Fitting a minibinder to a helical patch on an Fe-S cluster protein

A surface that mixes greasy and charged side chains asks a binder to do two things at once: cover the nonpolar parts, and leave the charges with either water or a suitable partner. That is the problem posed by this largely helical site on an Fe-S cluster protein from Candidatus Magasanikbacteria bacterium. The binder has 66 residues, and all structures and binding effects here are computed with a model rather than measured.

Target sequence: MDDILYKEYILELHRNPLHKKVVPNAQMEAKEVNTSCGDEISVQIYSNTQGVIEDIGHQGQGCAISQAAVSLLTDFCLGKSVREVVNITDEEMVTMLGIHISYARKNCALLGLKALQHAITNTTI

Starting binder: DEALARFIREMRREDDSPHARRIVEILARIYFRVRRRLGLTDEEERQELAAALKNLFRRIIALFRR

Co-folded model of the target and the binder:
């Protein structure tokens, strides 16, 4: 039962992604490429003067795991502060999927997180 | 479907945030797809599916309670 549900969960998020869009007037953005599978994800963030994320989105293409992970991540981050979200750990991102993934798939799951972190850190604080 | 309706009510009582609501919507779509593909007509099988979805929801949401 659980293996079927985990597969369907990832496929559903890939089929119906959250926040896959352009963010107008984003102050923070970055793009990451996973050289192992060729996946690419960009993240765009619009925050207010208090550092709260008012709009967030992603673009790109990749495997079902990478797309599902960035959908969940961006939806979680909406309404949070950039300070909070920049500190999300690799393990927390993997846990956010709610499923076990192989070590080989871990880089796919983390691609959107790296793009988000770089979007925040690349912009002069 | 009473198993699904109970699942939705219980999860929204546990966490009614916008993110949690979107997770419940996703899991509800998965419930129907799995029920159809496996031909689950027995009430016990549907309750078992709903119970598995409750466990998945709680695992996903545990991170967001930080």
């Amino acid at each position: 039962m659980d293996d079927i549900l985990y597969k369907e969960y990832i496929l559903e998020l890939h089929r119906n992604p959250l926040h896959k869009k352009v963010v107008p007037n984003a102050q923070m953005e970055a793009k990451e490429v996973n050289t192992s599978c060729g996946d690419e994800i960009s993240v765009q963030i619009y925050s207010n003067t208090q550092g709260v994320i008012e709009d967030i989105g992603h673009q790109g293409q990749g495997c079902a795991i990478s797309q599902a992970a960035v959908s969940l991540l961006t939806d979680f981050c909406l309404g949070k502060s950039v300070r909070e979200v920049v500190n999300i750990t690799d393990e927390e991102m993997v846990t956010m999927l709610g499923i076990h993934i192989s070590y080989a798939r871990k880089n796919c799951a983390l691609l959107g997180l790296k793009a988000l972190q770089h979007a925040i850190t690349n912009t002069t604080i | 479907d009473e198993a699904l309706a109970r699942f939705i009510r219980e999860m929204r009582r546990e966490d009614d945030s916008p993110h949690a609501r979107r997770i419940v919507e996703i899991l509800a779509r998965i419930y129907f797809r799995v029920r159809r593909r496996l031909g689950l007509t027995d009430e016990e099988e549907r309750q078992e599916l709903a119970a598995a979805l409750k466990n998945l929801f709680r695992r996903i949401i545990a991170l967001f309670r930080r």

At the start, the binder's second and third helices lay nonpolar side chains against the target's Leu5, Tyr9, Leu13 and Phe76, while its arginines pair with the target's Glu8, Glu12, Asp75 and Glu92. Each variant is built on the best design so far, called the baseline, and compared with it.

1. As for I30L, the binder ends up with about the same predicted binding as before. Ile30, on the binder's second helix, rests against the target's Glu8, Tyr9 and Glu12. Leucine keeps Glu8 and Tyr9 but trades Glu12 for Leu5, and the binder's Val34 picks up Glu8. Moving the branch point of the side chain seems to reshuffle the packing without improving it, so Ile30 stays.

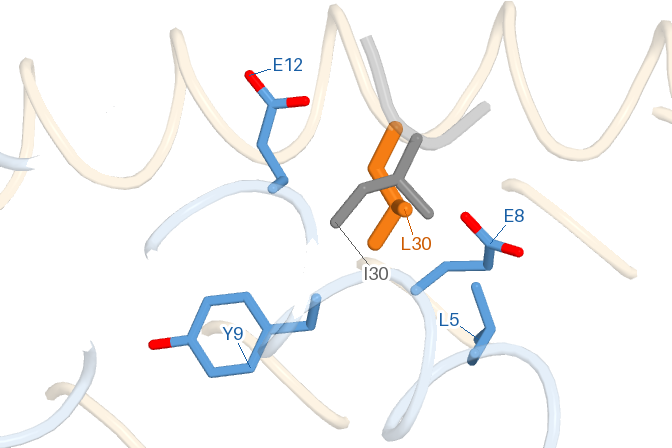
I30L beside the target's Leu5, Glu8, Tyr9 and Glu12, with the old side chain in gray, the new one in orange and target residues in blue. Each close-up shows one of several predicted models, with close polar atoms joined by dashes; the text goes by what most predictions agree on, which may be fewer bonds.

2. With F64I in place, modelled binding stays level. Near the end of the binder's third helix, isoleucine leans on the target's Phe76 just as phenylalanine does, so this contact apparently needs no aromatic ring. The binder's Arg59 also loses its hydrogen bond to the backbone of the target's Gly98, at no evident net cost. The edit is not kept.

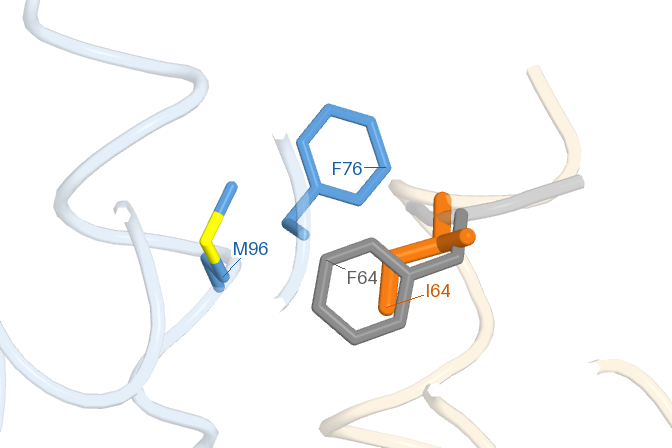
F64I with the target's Phe76 and Met96.

3. In our computational screen, R66L is predicted to leave binding unchanged. Arg66, the binder's last residue, forms a salt bridge with the target's Glu92, whereas leucine finds no lasting partner. An ion pair at a chain end may be worth little because water competes well for both charges. The baseline keeps its arginine.

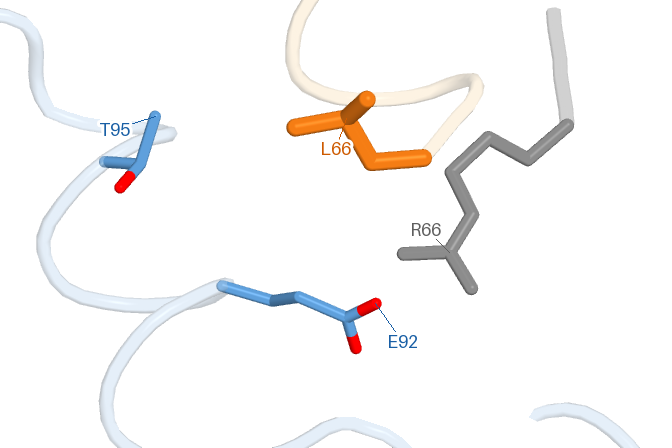
R66L near the target's Glu92 and Thr95, with the old binder superimposed on the new pose.

4. The predicted affinity of the I26L variant, set against the baseline, comes out even. From the second helix, either isomer reaches the target's Tyr9, Glu12 and Leu13, although the binder's Arg22 loses touch with the target's Leu18. The two nonpolar shapes appear interchangeable here, and Ile26 remains.

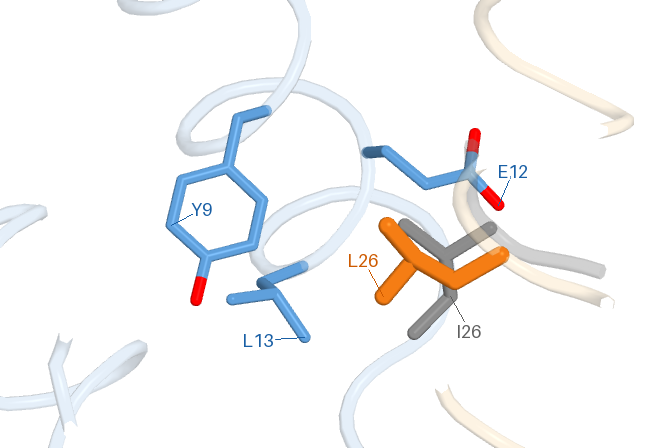
I26L with the target's Tyr9, Glu12 and Leu13.

5. Where L27M is made, this binder's computed affinity is preserved. Leu27, also on the second helix, lies against the ring of the target's Tyr9, and the more flexible methionine does the same job. Nearby, the binder's Ile30 lets go of the target's Glu12. With no new partner for the longer side chain, there seems little to gain, and the edit is set aside.

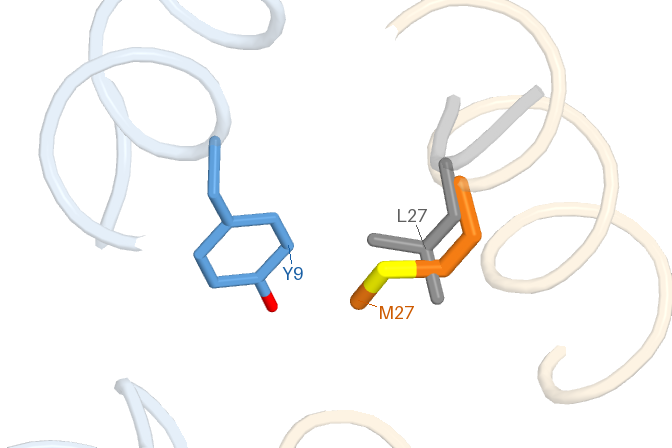
L27M with the target's Tyr9.

6. Introduce I23F and L63R together and what you get is a decline in predicted binding. On the second helix, Ile23 only grazes the target's Tyr9 and Leu72, while phenylalanine settles against Leu72. On the third, Leu63 covers the target's Glu92 and Met96; arginine instead lies along Thr95 and Gly98 and hydrogen bonds to the Thr95 backbone. The binder's His19, Arg22 and Ile26 also lose their packing against the target's Phe76, Leu18 and Tyr9, respectively. Either a bulky ring or a charge replacing nonpolar contact could disturb the fit, so neither edit can be blamed alone. Both are dropped.

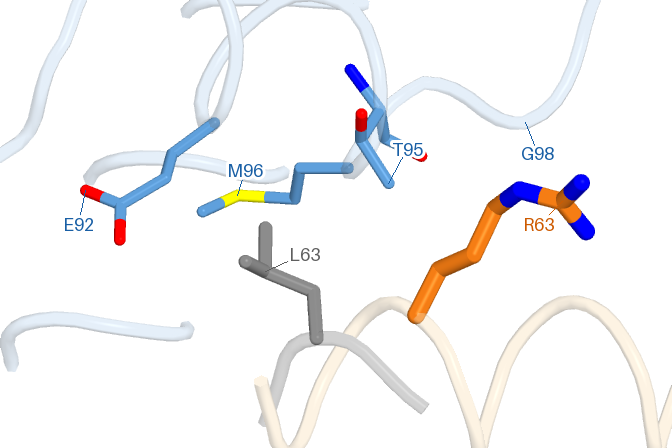
L63R with the target's Glu92, Thr95, Met96 and Gly98.

7. As for I30V, the binder ends up binding better in the model. Valine is one carbon smaller than isoleucine, yet still meets the target's Glu8, Tyr9 and Glu12. Elsewhere the binder's Val34 gains the target's Glu8 and its Leu49 gains Met1, while its Arg22 loses Leu18. Since leucine brings no benefit at this position, a plausible reading is that a smaller nonpolar side chain lets the helices sit together more comfortably. I30V joins the baseline.

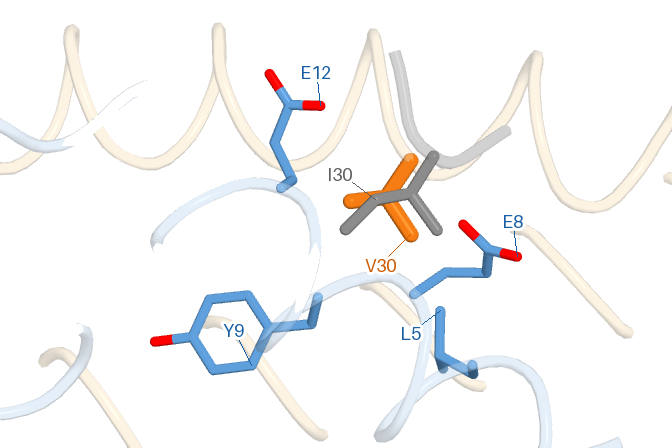
I30V with the target's Leu5, Glu8, Tyr9 and Glu12.

8. With A62E in place, predicted binding holds steady. Neither alanine nor glutamate at this third-helix position makes a persistent contact with the target, so the added charge probably sits in water. The salt bridge between the binder's Arg66 and the target's Glu92 disappears, again with no apparent penalty. Ala62 stays.

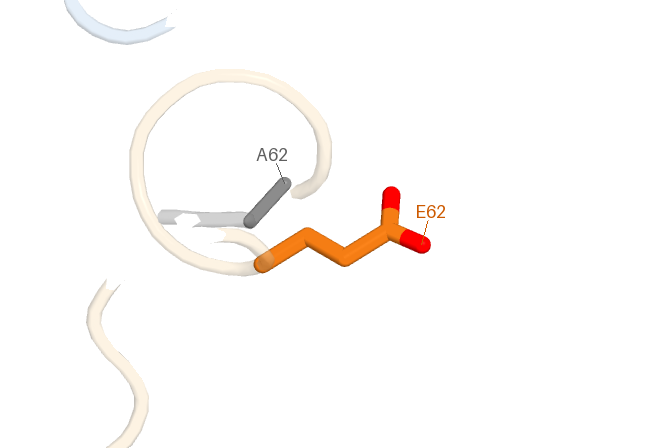
A62E, with no target residue near enough to be drawn.

9. In our computational screen, V34R is predicted to weaken binding. Val34, on the second helix, nestles against the target's Leu5 and Glu8. Arginine keeps both and adds a salt bridge to Glu8, but the binder's Arg29 loses its own bridge to Glu12. The binder's Leu49 also leaves the target's Met1, and its Leu56 shifts from Tyr9 to Leu5. The binder's Arg33 and Arg37 already pair with Glu8 in the starting design, so another long cation may offer too little to pay for the disruption. Val34 is retained.

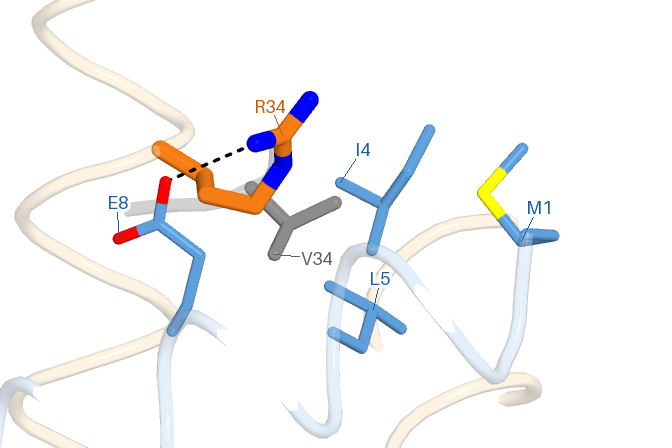
V34R with the target's Met1, Ile4, Leu5 and Glu8.

10. The modelled affinity of the R37Q variant comes out even with the baseline. Toward the end of the second helix, Arg37 forms a salt bridge with the target's Glu8. Glutamine replaces it with a hydrogen bond to the same residue and also rests on the target's Ile4. A neutral donor with some packing seems a fair exchange for the charge, but the baseline keeps Arg37.

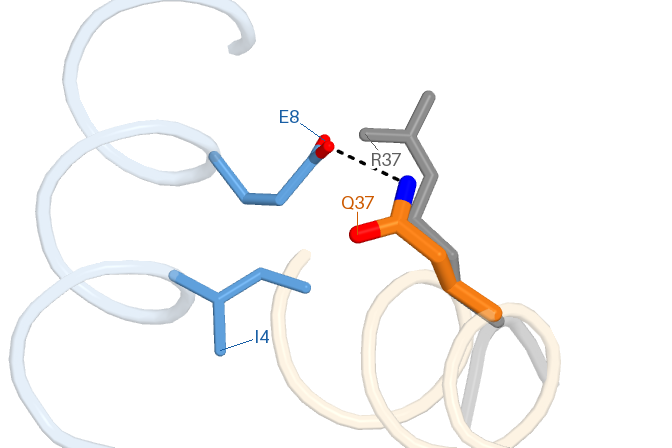
R37Q with the target's Ile4 and Glu8.

11. Where I60V is made, this binder's predicted affinity climbs. Ile60, on the third helix, presses on the target's Tyr9, while valine only brushes Tyr9, Leu72, Met96, Leu97 and Gly98. The other change looks unfavorable, as the binder's Arg37 comes close to the target's similarly charged Lys7. The contacts do not explain the gain, though the smaller side chain may ease crowding. I60V is carried forward alongside I30V.

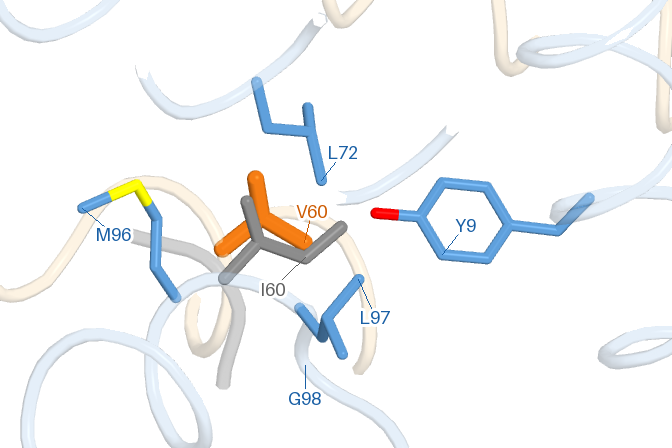
I60V with the target's Tyr9, Leu72, Met96, Leu97 and Gly98.

12. Introduce L49F and what you get is a drop in computed binding. Leu49, on the third helix, touches the target's Met1, and phenylalanine extends to Leu5 as well. The binder's Leu56 also gains Leu5 and its Arg33 packs against Glu8, while its Val34 loses Leu5 and its Arg37 moves away from Lys7. The ring may be displacing a well-placed neighbor, so that extra contact does not amount to a better fit. Leu49 stays.

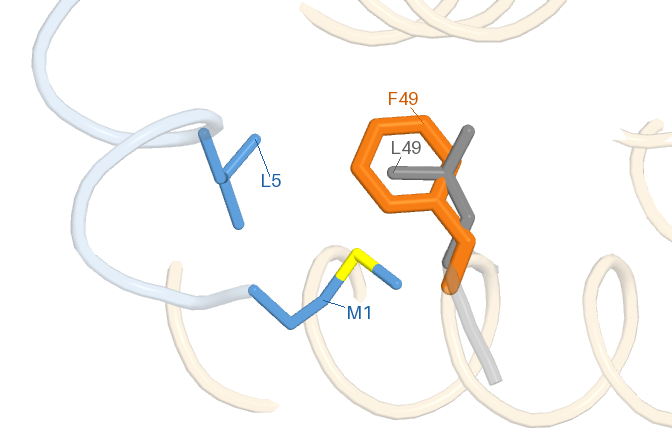
L49F with the target's Met1 and Leu5.

13. As for V30N, the binder ends up with far worse predicted binding. Asparagine stays against the target's Glu8 and hydrogen bonds to its backbone, but gives up valine's packing on Tyr9 and Glu12. New contacts from the binder's His19 to the target's Leu72 and from its Arg22 to Leu18 do not make up for this, nor does Arg37 leaving the target's Lys7. Small size alone is evidently not enough: a polar amide is probably costly to bury where valine, isoleucine and leucine all cover Tyr9. Val30 is kept.

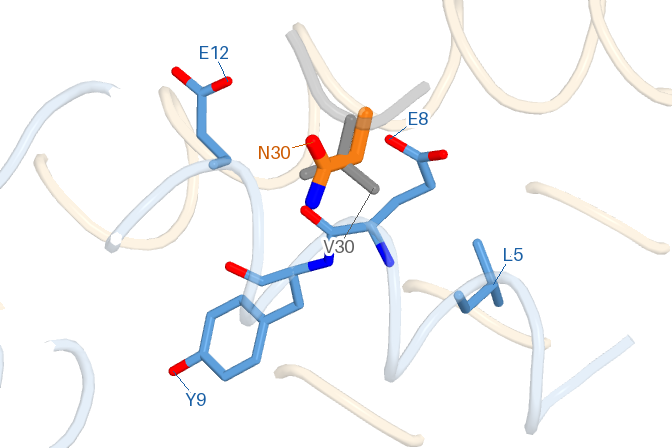
V30N with the target's Leu5, Glu8, Tyr9 and Glu12.

14. With L53I in place, binding is expected to stay level. Both side chains reach from the third helix to the target's Leu5, and the surrounding contacts are unchanged. This spot appears to accept a medium-sized aliphatic group with either branching pattern. The baseline continues with Leu53.

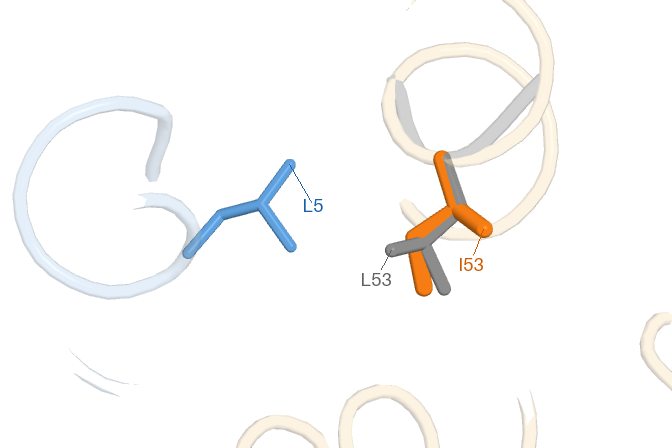
L53I with the target's Leu5.

15. In our computational screen, L38F lowers predicted binding. Leu38, at the far end of the second helix, sits on the target's Ile4, and phenylalanine finds no additional partner. The binder's Leu49 swaps the target's Met1 for Leu5, its Arg22 regains Leu18, and its Arg37 draws away from Lys7. These shifts give no clear cause, although the larger ring may fit poorly beside the start of the target's chain. The edit is discarded.

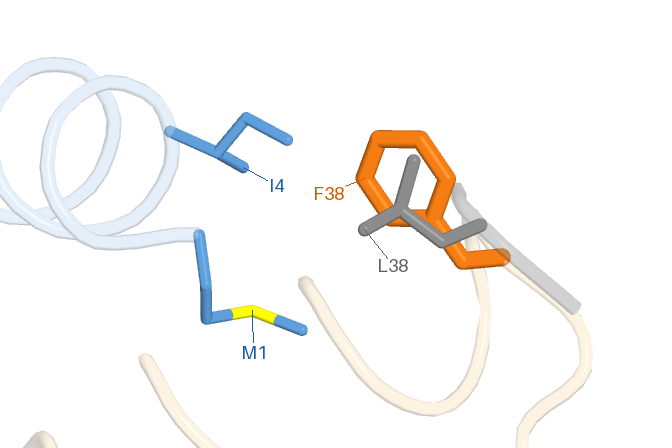
L38F with the target's Met1 and Ile4.

16. The predicted affinity of the variant combining I26V and F64A comes out ahead of the baseline. In that baseline, the binder's Ile26 touches the target's Leu13 and Leu18, and valine keeps only Leu13. The binder's Phe64 meets the target's Phe76 and Lys80, and alanine keeps only Phe76. Lost contacts do not account for an improvement, but less bulk may let the binder seat more easily. This comparison cannot divide the credit between the edits, and both enter the baseline.

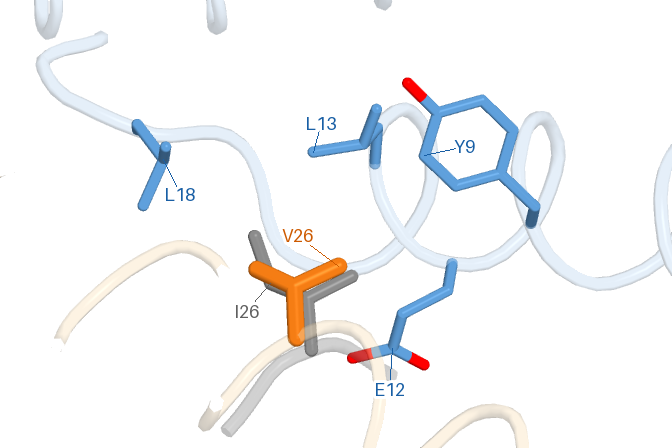
I26V with the target's Tyr9, Glu12, Leu13 and Leu18.

17. Where V26L is made, this binder's modelled affinity holds. Leucine adds the target's Tyr9 and Glu12 to valine's contact with Leu13. The binder's Arg33 switches its salt bridge from the target's Glu8 to Glu12 and packs against Arg15. Leucine has now matched both isoleucine and valine, which suggests that position 26 is tolerant and hints that F64A matters more in the preceding pair, though it is never tested alone. Val26 stays.

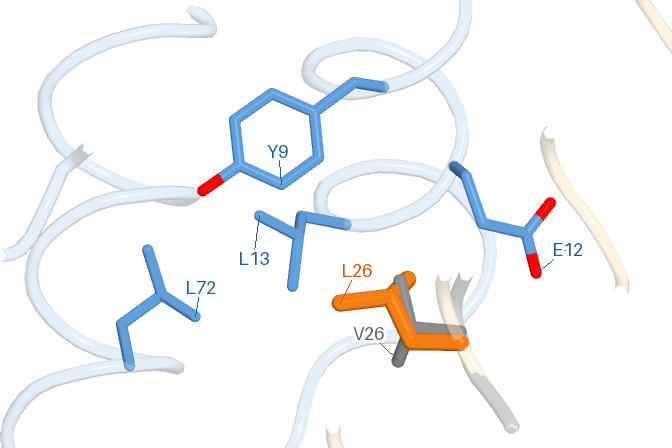
V26L with the target's Tyr9, Glu12, Leu13 and Leu72.

The best design overall carries I26V, I30V, I60V and F64A. It is predicted to bind far better than the starting binder, and its interface is modelled with confidence.

Final binder: DEALARFIREMRREDDSPHARRIVEVLARVYFRVRRRLGLTDEEERQELAAALKNLFRRVIALARR

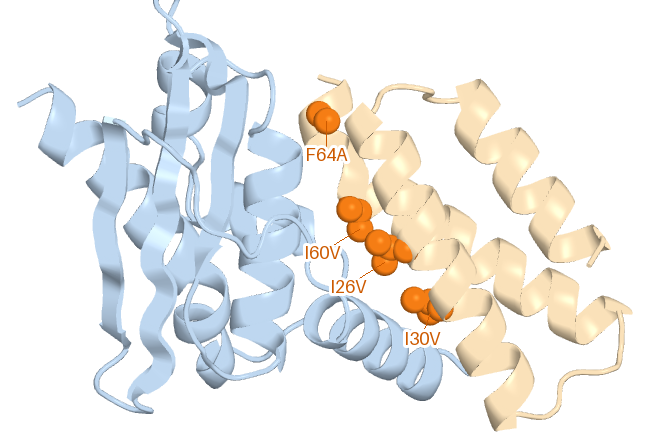
The final complex, with the target in pale blue, the binder in pale orange and the side chains that differ from the start as orange spheres.

For this target, the predictions favor compact nonpolar side chains. Binder position 30, facing the target's Glu8, Tyr9 and Glu12, is the clearest case: valine does best of the residues tried and asparagine much the worst. Valine is also favored at 60, and alanine at 64 works beside the target's Phe76 as part of a paired edit. Binder positions 26, 27 and 53 cover the target's Leu13, Tyr9 and Leu5, respectively, and accept each of the similar nonpolar replacements tried.

Around that packing, the binder's His19 and Arg22 engage the target's Asp75, Arg29 pairs with Glu12, Arg33 pairs with Glu8, and Arg59 hydrogen bonds to Tyr6 and the Gly98 backbone. The binder's Leu56 adds cover over Tyr9 and Gly98. None of these positions is edited, so their individual worth is unknown. Charge appears optional at binder positions 37 and 66.

Near the start of the target's chain, the predictions favor keeping the binder's Val34, Leu38 and Leu49, and avoiding arginine at 34 or phenylalanine at 38 or 49. They also argue against combining Phe23 with Arg63. Above all, they favor a close nonpolar fit over added bulk or new polar bonds that come at the expense of packing.